# Shaping an Antibody Interface Against PilL

The target is PilL, a type IV pilus assembly protein from *Desulfofervidus auxilii*. Its binding site spans strands, loops and a helical segment, mixing charged side chains with nonpolar ones.

Target sequence: MRKRWLCLTFIGIMLFFLTHTGFTHGHYYFNGKVNAISKGYINVSGKDFYITQDCRVAIHKKVNGAFFENPASLRDIKIGDWVTVKVIGNLVTEILIERYKR

The binder is an antibody Fv, made of heavy (VH) and light (VL) variable domains.

Starting design: VH: EVQLLESGGGLVQPGGSLRLSCAASGFTFSDYDMSWVRQAPGKGLELVSDILSKKKSGATYYSDSVKDRFTISRDDSKNTLYLQMNSLRAEDTAVYYCTVSRNDAMAYWGQGTLVTVSS VL: DIQLTQSPSSLSASVGDRVTITCRASQSLDTDPIIQLHWYQQKPGKAPKLLIYRVSNLQSGVPSRFSGSGSGTDFTLTISSLQPEDFATYYCQHTEVIWSTFGGGTKVEIK

The two are predicted to dock like this:
Amino acid sequence: MRKRWLCLTFIGIMLFFLTHTGFTHGHYYFNGKVNAISKGYINVSGKDFYITQDCRVAIHKKVNGAFFENPASLRDIKIGDWVTVKVIGNLVTEILIERYKR
Amino acid sequence: EVQLLESGGGLVQPGGSLRLSCAASGFTFSDYDMSWVRQAPGKGLELVSDILSKKKSGATYYSDSVKDRFTISRDDSKNTLYLQMNSLRAEDTAVYYCTVSRNDAMAYWGQGTLVTVSS
Amino acid sequence: DIQLTQSPSSLSASVGDRVTITCRASQSLDTDPIIQLHWYQQKPGKAPKLLIYRVSNLQSGVPSRFSGSGSGTDFTLTISSLQPEDFATYYCQHTEVIWSTFGGGTKVEIK
């Protein structure tokens, strides 16, 4: 009976930590398929983002089994590309085009 | 009908400031991206700054030549676009046009306001 | 950034002539979902006026003697029969995701 009480207390502490570790950092990464791109705007897997002026763009691709990252521009992004975006709020500061994925 | 009227141009010394205004009518102002385009005497067209519609979070963009000196803003309740110009230089001397984009082209232009930066 | 080079920088032509103005992009635009290349007319002392948007679409109120075409890096504005009111400078423009660039302009003079 004491062991079950300690388990419930431990579960309660874990839930408390989970709720308190939900703080957002200054940025996060989001990965998905480009559904649309236009002036200052990109939709990635149904989520709307807005592109900052200094947004860095790169291509991440696989050649002969090796991965490498080449500088790119927003023009290199096509509808249907897979991308990883670096996000602050809903603002995108970095787009990595994943040319080793579909 | 779409109308754009710029004002606030004039003669200013280097290092001075001016604020341009563009009064707009004939369209739902908050739905459209807007720009400032300038033309130095006898020269071509140069994009100065963009401001996107409210639904695009009003994101702003600047030419490298004006970045950190100029500030674009809009007041959707007054249908007015602004350009705050600080630390003005002789090379900022130009006619400044207000524009509205449709189909990602600058479909409507104001008549322009002249800014002269001279000692 | 995409740079646009217009040629010629100026030309002289007679009323009734066919005039062709070229805009060359520093990179191919064929991979864009919609090619955002536009043409403007500016008469002396006046604001620019949109003529053609997205390569070949005529803006409302623009005479049918104006046409646009092109792909890849090369785009053209054609005036099929030059009129006295077509004396102006013509600019191409490309709209990118976060910026727009203008060509240097082509001045059309009547002989």
């Amino acid at each position: 009976m004491r062991k079950r009480w300690l388990c419930l207390t431990f579960i309660g502490i874990m839930l408390f930590f989970l709720t308190h570790t939900g703080f957002t950092h200054g940025h996060y990464y989001f990965n998905g398929k480009v559904n649309a791109i236009s002036k200052g705007y990109i939709n990635v897997s149904g989520k709307d983002f807005y592109i900052t002026q200094d947004c860095r763009v790169a291509i991440h691709k696989k050649v002969n089994g090796a991965f490498f990252e080449n500088p790119a521009s927003l023009r290199d992004i096509k509808i249907g590309d897979w991308v990883t975006v670096k996000v602050i709020g809903n603002l995108v500061t970095e787009i990595l085009i994943e040319r080793y994925k579909r | 009908e779409v109308q754009l009227l710029e004002s606030g141009g004039g003669l200013v010394q280097p290092g001075g400031s001016l604020r341009l205004s563009c009064a707009a009518s004939g369209f739902t102002f908050s739905d459209y991206d807007m720009s400032w385009v300038r033309q130095a005497p006898g020269k071509g067209l140069e994009l100065v700054s963009d401001i996107l519609s409210k639904k695009k979070s009003g994101a702003t963009y600047y030419s490298d030549s004006v970045k950190d000196r100029f500030t674009i803003s809009r007041d959707d309740s007054k249908n007015t676009l602004y350009l705050q110009m600080n630390s003005l230089r002789a090379e900022d001397t130009a006619v400044y046009y207000c524009t509205v984009s449709r189909n990602d082209a600058m479909a409507y232009w104001g008549q322009g306001t002249l800014v002269t930066v001279s000692s | 950034d995409i740079q646009l080079t217009q040629s010629p920088s100026s030309l002289s032509a007679s009323v009734g002539d066919r005039v062709t103005i070229t805009c060359r992009a520093s990179q191919s635009l064929d991979t864009d979902p919609i090619i955002q290349l536009h043409w403007y007319q500016q008469k002396p002392g006046k604001a620019p006026k949109l003529l053609i948007y997205r390569v070949s679409n005529l803006q409302s109120g623009v005479p049918s003697r104006f046409s646009g075409s092109g792909s890849g890096t090369d785009f053209t504005l054609t005036i099929s029969s030059l009129q006295p009111e077509d004396f102006a400078t013509y600019y191409c423009q490309h709209t990118e995701v976060i910026w727009s660039t203008f060509g240097g302009g082509t001045k059309v003079e009547i002989k």

All structures and binding outcomes here are computed predictions, not experimental measurements. Numbering is sequential along each chain, and residues without a VH or VL label belong to the target. Each candidate is built from the baseline, the best design so far, and compared with it.

## CDR-H2 and the light-chain loops

Candidate 1 combines VH Leu52Val with VL Gln27Trp. The leucine rests against target Lys39 and Gly40, while the glutamine grazes Arg75. When introduced into this binder, the pair is predicted to impair binding, and it is set aside. No reliable bound structure emerges, so contacts cannot explain the loss.

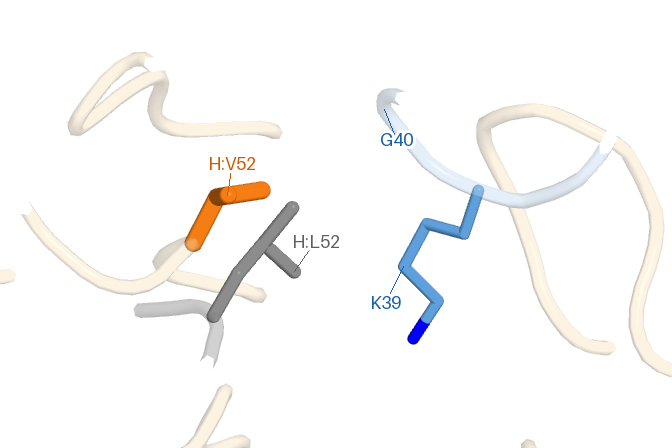
VH Leu52Val beside target Lys39 and Gly40, with the old side chain gray, the new one orange and target residues blue. Here and below, any dashes link polar atoms that lie close in one sampled model; some don't hold up in repeat predictions, and the text doesn't count them.

Candidate 2 pairs VH Ser57Glu with VL Trp99Tyr. The serine only just reaches target Tyr50 and Asn90, and the tryptophan brushes Lys39. The prediction is a large gain for binding, and both substitutions enter the baseline. VH Glu57 now lies against Tyr50 and Leu91, while VL Tyr99 remains marginal. Elsewhere, VH Tyr61 settles against Lys39 and Gly40, and VL Thr31 hydrogen-bonds to Lys78. Glutamate's longer side chain plausibly covers surface that serine cannot, although either substitution may contribute.

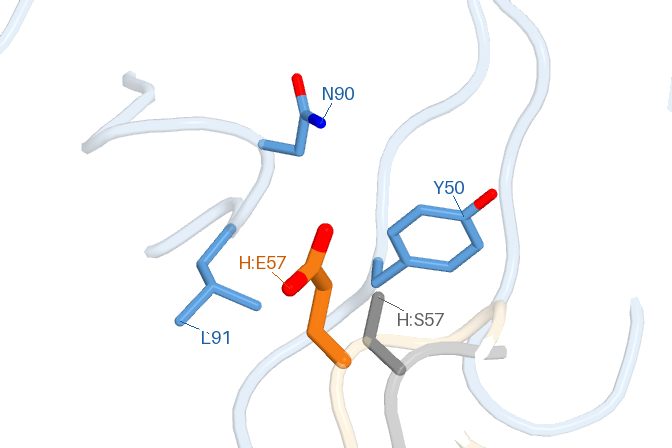
VH Ser57Glu with target Tyr50, Asn90 and Leu91.

Candidate 3 carries VH Glu57Ala and VL Asp32Leu, replacing that glutamate and an aspartate that forms a salt bridge with target Arg75. Our model estimates that binding is greatly diminished, so the baseline stands. The complex is too uncertain to inspect, but alanine's short reach and leucine's lack of charge are both possible causes.

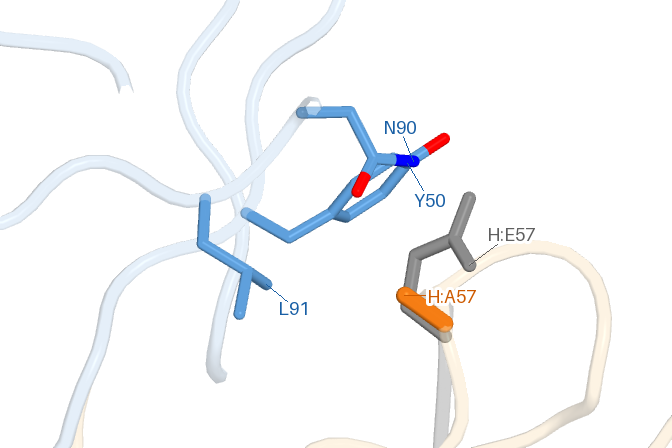
VH Glu57Ala with target Tyr50, Asn90 and Leu91.

## CDR-L3 and the surface around Leu74 and Arg75

Candidate 4 joins VH Ala59Trp to VL Ile98Val. The alanine makes glancing contact with target Ile51, whereas the isoleucine nestles against Ile51, Gln53 and Leu74. Relative to the baseline, predicted affinity falls sharply, and neither change is kept. There is no dependable model of the complex. Tryptophan might crowd the interface, or valine might leave a gap.

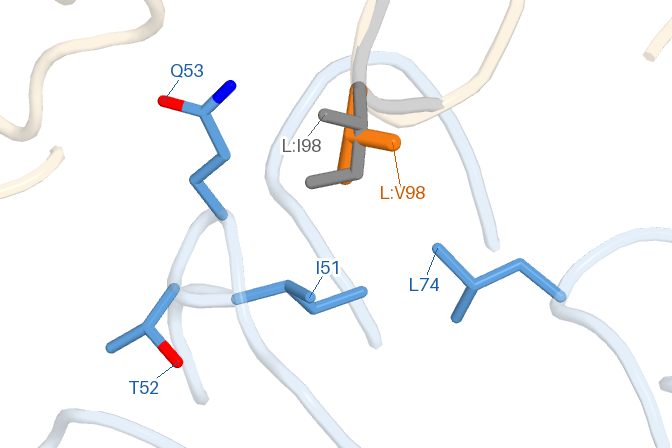
VL Ile98Val, overlaid on the earlier pose, with target Ile51, Thr52, Gln53 and Leu74.

Candidate 5 changes the same isoleucine alone, through VL Ile98Tyr. In this binder, the substitution is predicted to impair binding severely, so isoleucine stays. Although the bound arrangement is unresolved, the effect can be assigned to this position. A reasonable inference is that the patch around Ile51 and Leu74 suits a branched aliphatic group better than a large ring with a polar tip.

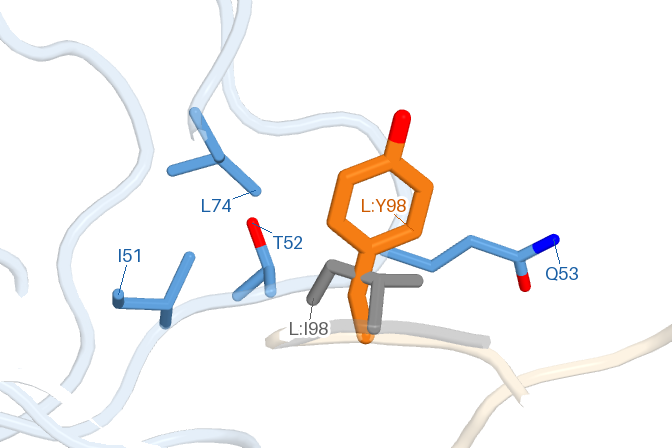
VL Ile98Tyr with target Ile51, Thr52, Gln53 and Leu74.

Candidate 6 introduces VL Gln27Glu and VL Glu96Asp. Both original residues skim target Arg75, and VL Glu96 also grazes Lys39. The computed result is a large gain for binding, and this becomes the baseline. Each new side chain presses against Arg75 and forms a salt bridge with it. One substitution adds negative charge, while the other shortens an existing acid, probably positioning it better for the guanidinium group. Their separate shares are unknown.

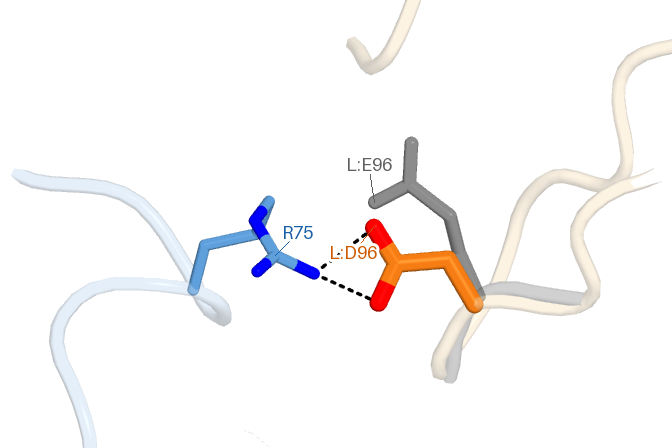
VL Glu96Asp beside target Arg75, with the earlier binder overlaid on this candidate's pose.

## Around Lys39, Tyr50 and Lys78

Candidate 7 contains VH Asp33Tyr and VL Thr31Leu. The aspartate lightly touches target Lys39; the threonine lies against Lys78 and hydrogen-bonds to it. Our model estimates diminished binding, and the pair is dropped. VH Tyr33 meets Lys39, and VL Leu31 retains packing on Lys78 without the hydrogen bond. VH Glu57 gains a hydrogen bond to Asn90, but VH Leu52 loses its packing on Lys39, VH Lys56 its bond to that residue's backbone, and VH Tyr61 its packing on Gly40. These losses apparently outweigh the additions.

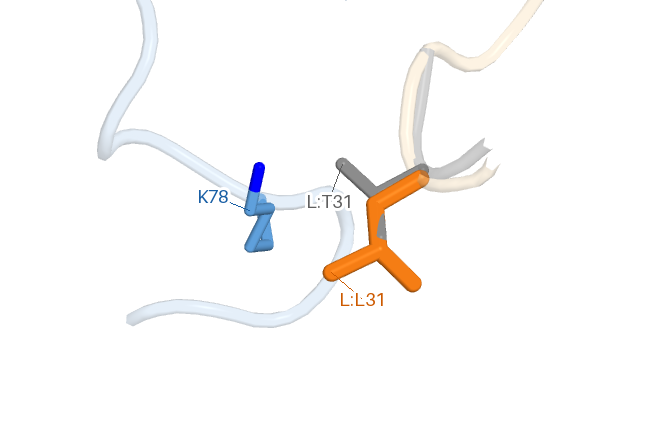
VL Thr31Leu beside target Lys78.

Candidate 8 combines VH Glu57Asn with VL Ser100Thr. The glutamate covers target Tyr50 and Leu91, and the serine hydrogen-bonds to Lys39. Predicted affinity drops far below that of the baseline, which is retained. VH Asn57 keeps Tyr50 and bonds to Asn90 but gives up Leu91, while VL Thr100 scarcely reaches Lys39. Hydrogen bonds from VH Lys56 to Lys39 and VL Thr31 to Lys78 also disappear, as does VH Tyr61's packing on Gly40. Modest chemical changes thus seem able to loosen a broad area.

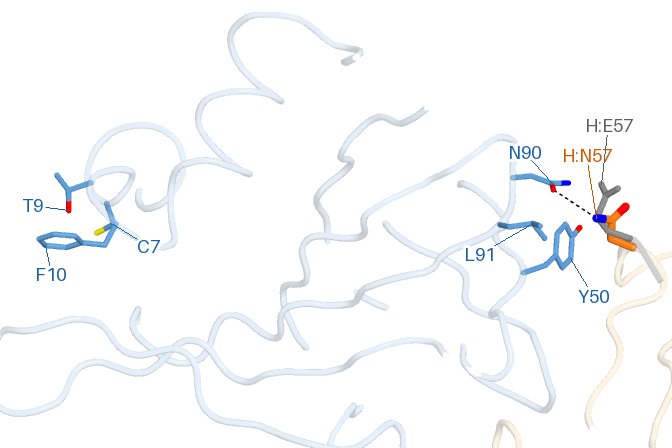
VH Glu57Asn with target residues including Tyr50, Asn90 and Leu91.

Candidate 9 pairs VH Glu57Asn with VL Ile98Val, shortening the side chains that meet target Tyr50 and Leu91, and Ile51, Gln53 and Leu74, respectively. Together they are predicted to impair binding greatly and are discarded. No trustworthy structure results. Each has appeared in another unfavorable pair, which casts suspicion on both but isolates neither.

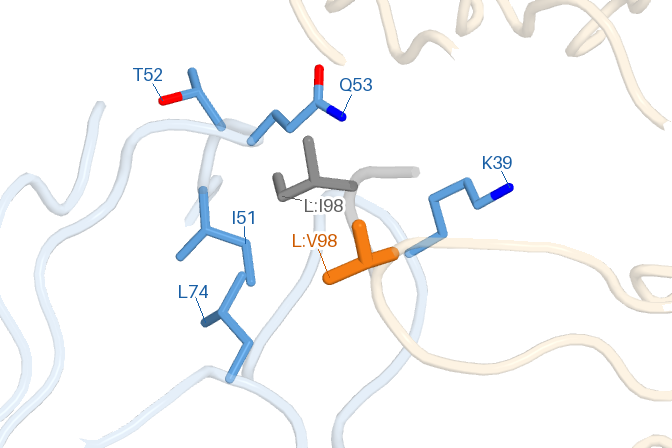
VL Ile98Val with target Lys39, Ile51, Thr52, Gln53 and Leu74.

Candidate 10 carries VH Lys56Met and VL Tyr99Lys. The original lysine hydrogen-bonds to the backbone of target Lys39 and leans on Tyr50; the tyrosine brushes Gln53. The prediction is a heavy loss for binding, leaving the baseline unchanged. The antibody cannot be placed reliably. Methionine cannot donate lysine's side-chain hydrogen bond, and a new positive charge may be unwelcome near Lys39, but both explanations are conjecture.

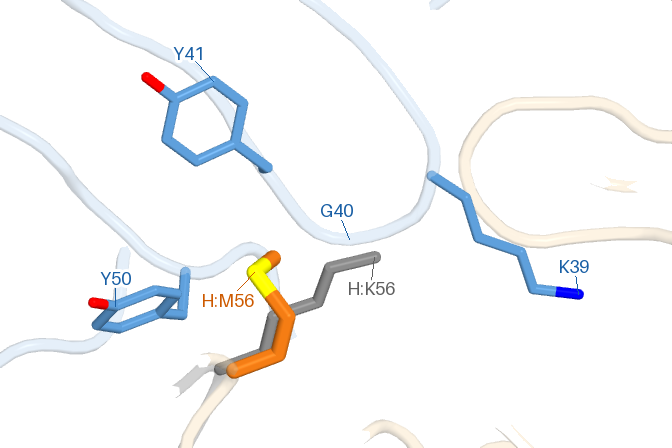
VH Lys56Met with target Lys39, Gly40, Tyr41 and Tyr50.

Candidate 11 introduces VH Lys56Asp and VH Glu57Trp, replacing neighbors that both rest on target Tyr50. Our model estimates much weaker binding, and neither is carried forward. The geometry is again uncertain, so charge reversal and added bulk remain only possible causes.

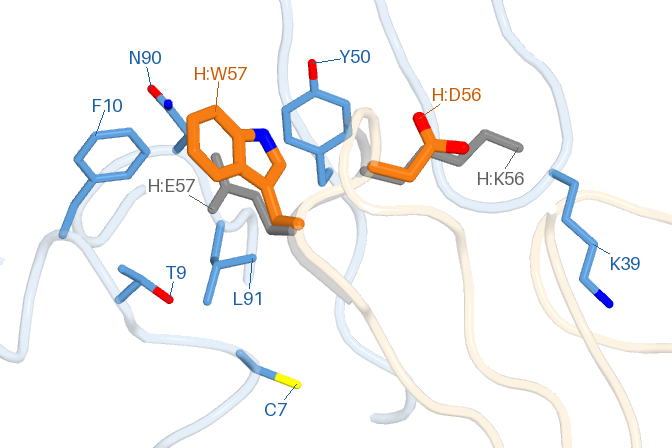
VH Lys56Asp and VH Glu57Trp, overlaid on the earlier pose, near target Lys39, Tyr50, Asn90 and Leu91.

Candidate 12 joins VH Glu57Met, at the contact with target Tyr50 and Leu91, to VL Ile98Asn, at the contact with Ile51, Gln53 and Leu74. Against the baseline, computed affinity is far lower, and the pair is rejected. VH Met57 preserves the packing, but VL Asn98 holds only Leu74. VH Tyr61 loses its packing on Lys39 and Gly40, and VL Glu27 on Arg75, although the VL Ser28 backbone gains a bond to Arg75. The contacts suggest, without proving, that a polar amide substitutes poorly for isoleucine.

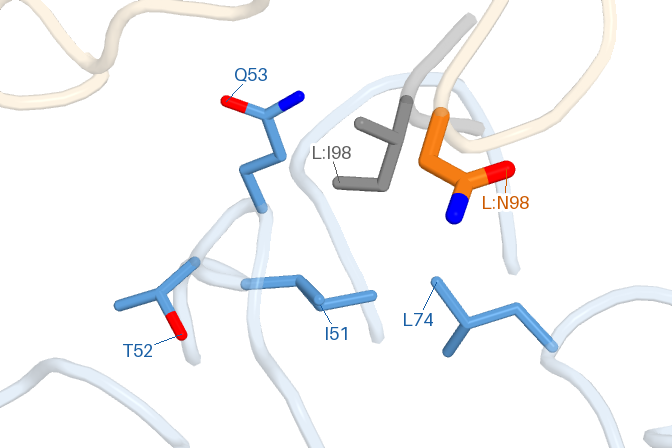
VL Ile98Asn with target Ile51, Thr52, Gln53 and Leu74.

## Loops bordering the site

Candidate 13 makes one change, VH Asp104Glu, in CDR-H3, where the aspartate grazes target Lys39. It is predicted to have essentially no effect on binding and is not adopted. The longer glutamate hydrogen-bonds to Ser38 and the Lys39 backbone and lies against Lys39. These contacts do not explain the neutral result: a richer-looking interface need not be a better one.

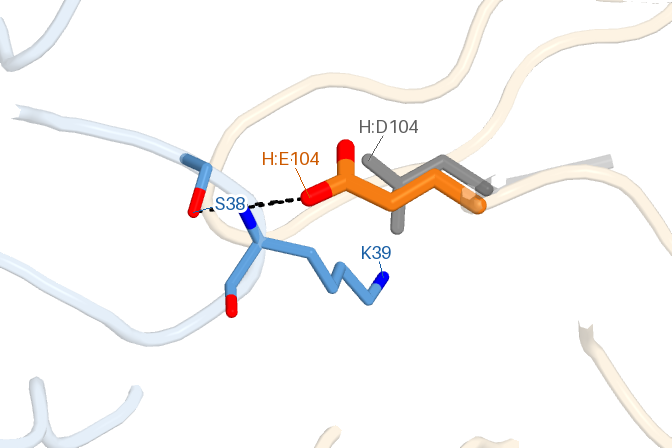
VH Asp104Glu with target Ser38 and Lys39.

Candidate 14 introduces VH Ala59Val, replacing an alanine that has no persistent target contact in the current baseline. The modelled outcome is a gain for binding, and valine joins the baseline. It lightly touches Tyr50, Ile51, Thr52 and Leu91, while VH Glu57 gains a hydrogen bond to Asn90. That bond also appears in candidate 7, so it does not guarantee improvement. Valine probably fills a small space, one that the tryptophan of candidate 4 may overfill.

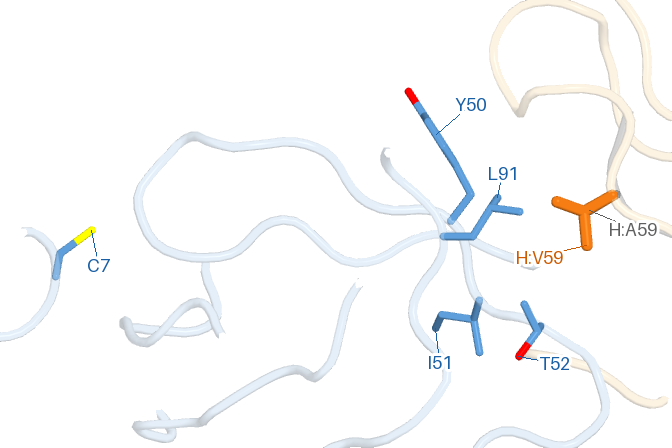
VH Ala59Val with target residues including Tyr50, Ile51, Thr52 and Leu91.

Candidate 15 combines VL Pro33Tyr with VL Asp96Thr. The proline sits against target Ile79, and the aspartate forms a salt bridge with Arg75. The pair lowers predicted affinity, so the baseline holds. VL Tyr33 still meets Ile79, but VL Thr96 only skims Lys39 and Arg75. The VL Ser28 backbone gains a hydrogen bond to Arg75, while VL Thr31 loses its bond to Lys78. The missing salt bridge is a likely contributor, though replacing proline could also reshape CDR-L1.

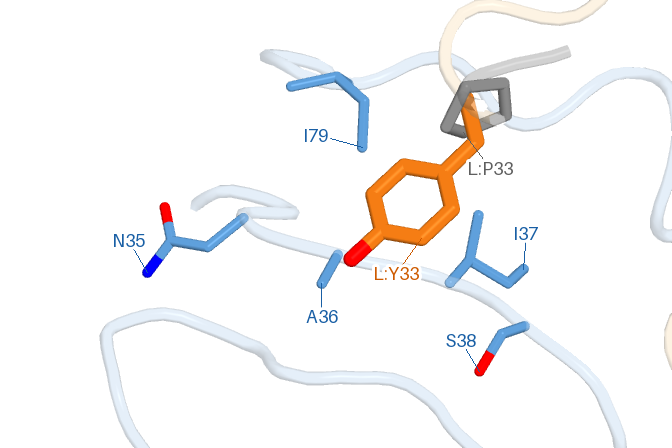
VL Pro33Tyr with target residues including Ile37, Ser38 and Ile79.

## The interface as a whole

The best design is candidate 14, predicted to bind far better than the starting antibody. It carries VH Ser57Glu and Ala59Val, together with VL Gln27Glu, Glu96Asp and Trp99Tyr, and its interface is modelled with confidence.

Final design: VH: EVQLLESGGGLVQPGGSLRLSCAASGFTFSDYDMSWVRQAPGKGLELVSDILSKKKEGVTYYSDSVKDRFTISRDDSKNTLYLQMNSLRAEDTAVYYCTVSRNDAMAYWGQGTLVTVSS VL: DIQLTQSPSSLSASVGDRVTITCRASESLDTDPIIQLHWYQQKPGKAPKLLIYRVSNLQSGVPSRFSGSGSGTDFTLTISSLQPEDFATYYCQHTDVIYSTFGGGTKVEIK

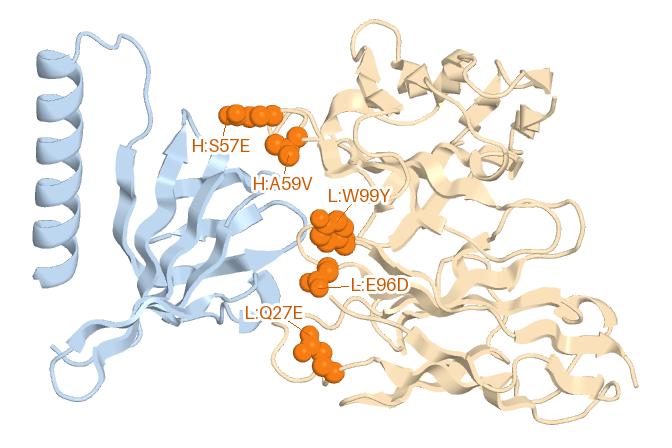
The whole complex, with the target pale blue, the binder pale orange and side chains that differ from the start as orange spheres.

The predictions favor well-placed complementary charges: VL Glu27, Asp32 and Asp96 around target Arg75, VH Asp50 opposite target Lys39, and VH Lys67 opposite target Asp54. They also favor closely sized aliphatic groups, with VL Ile98 against target Ile51 and Leu74, VL Val97 against Ile37 and Leu74, and valine at VH 59. Along target Tyr50, the preferred side chains are long with polar ends, as in VH Lys56 and VH Glu57. VH Tyr61 and VL Thr31 likewise combine packing with hydrogen bonding.

The clearest change to avoid is tyrosine at VL 98. Evidence from paired substitutions also argues against shrinking that residue, shortening VH Glu57, replacing VH Lys56, placing tryptophan at VH 57 or 59, removing acids near Arg75, or giving up hydrogen bonds to Lys39 and Lys78.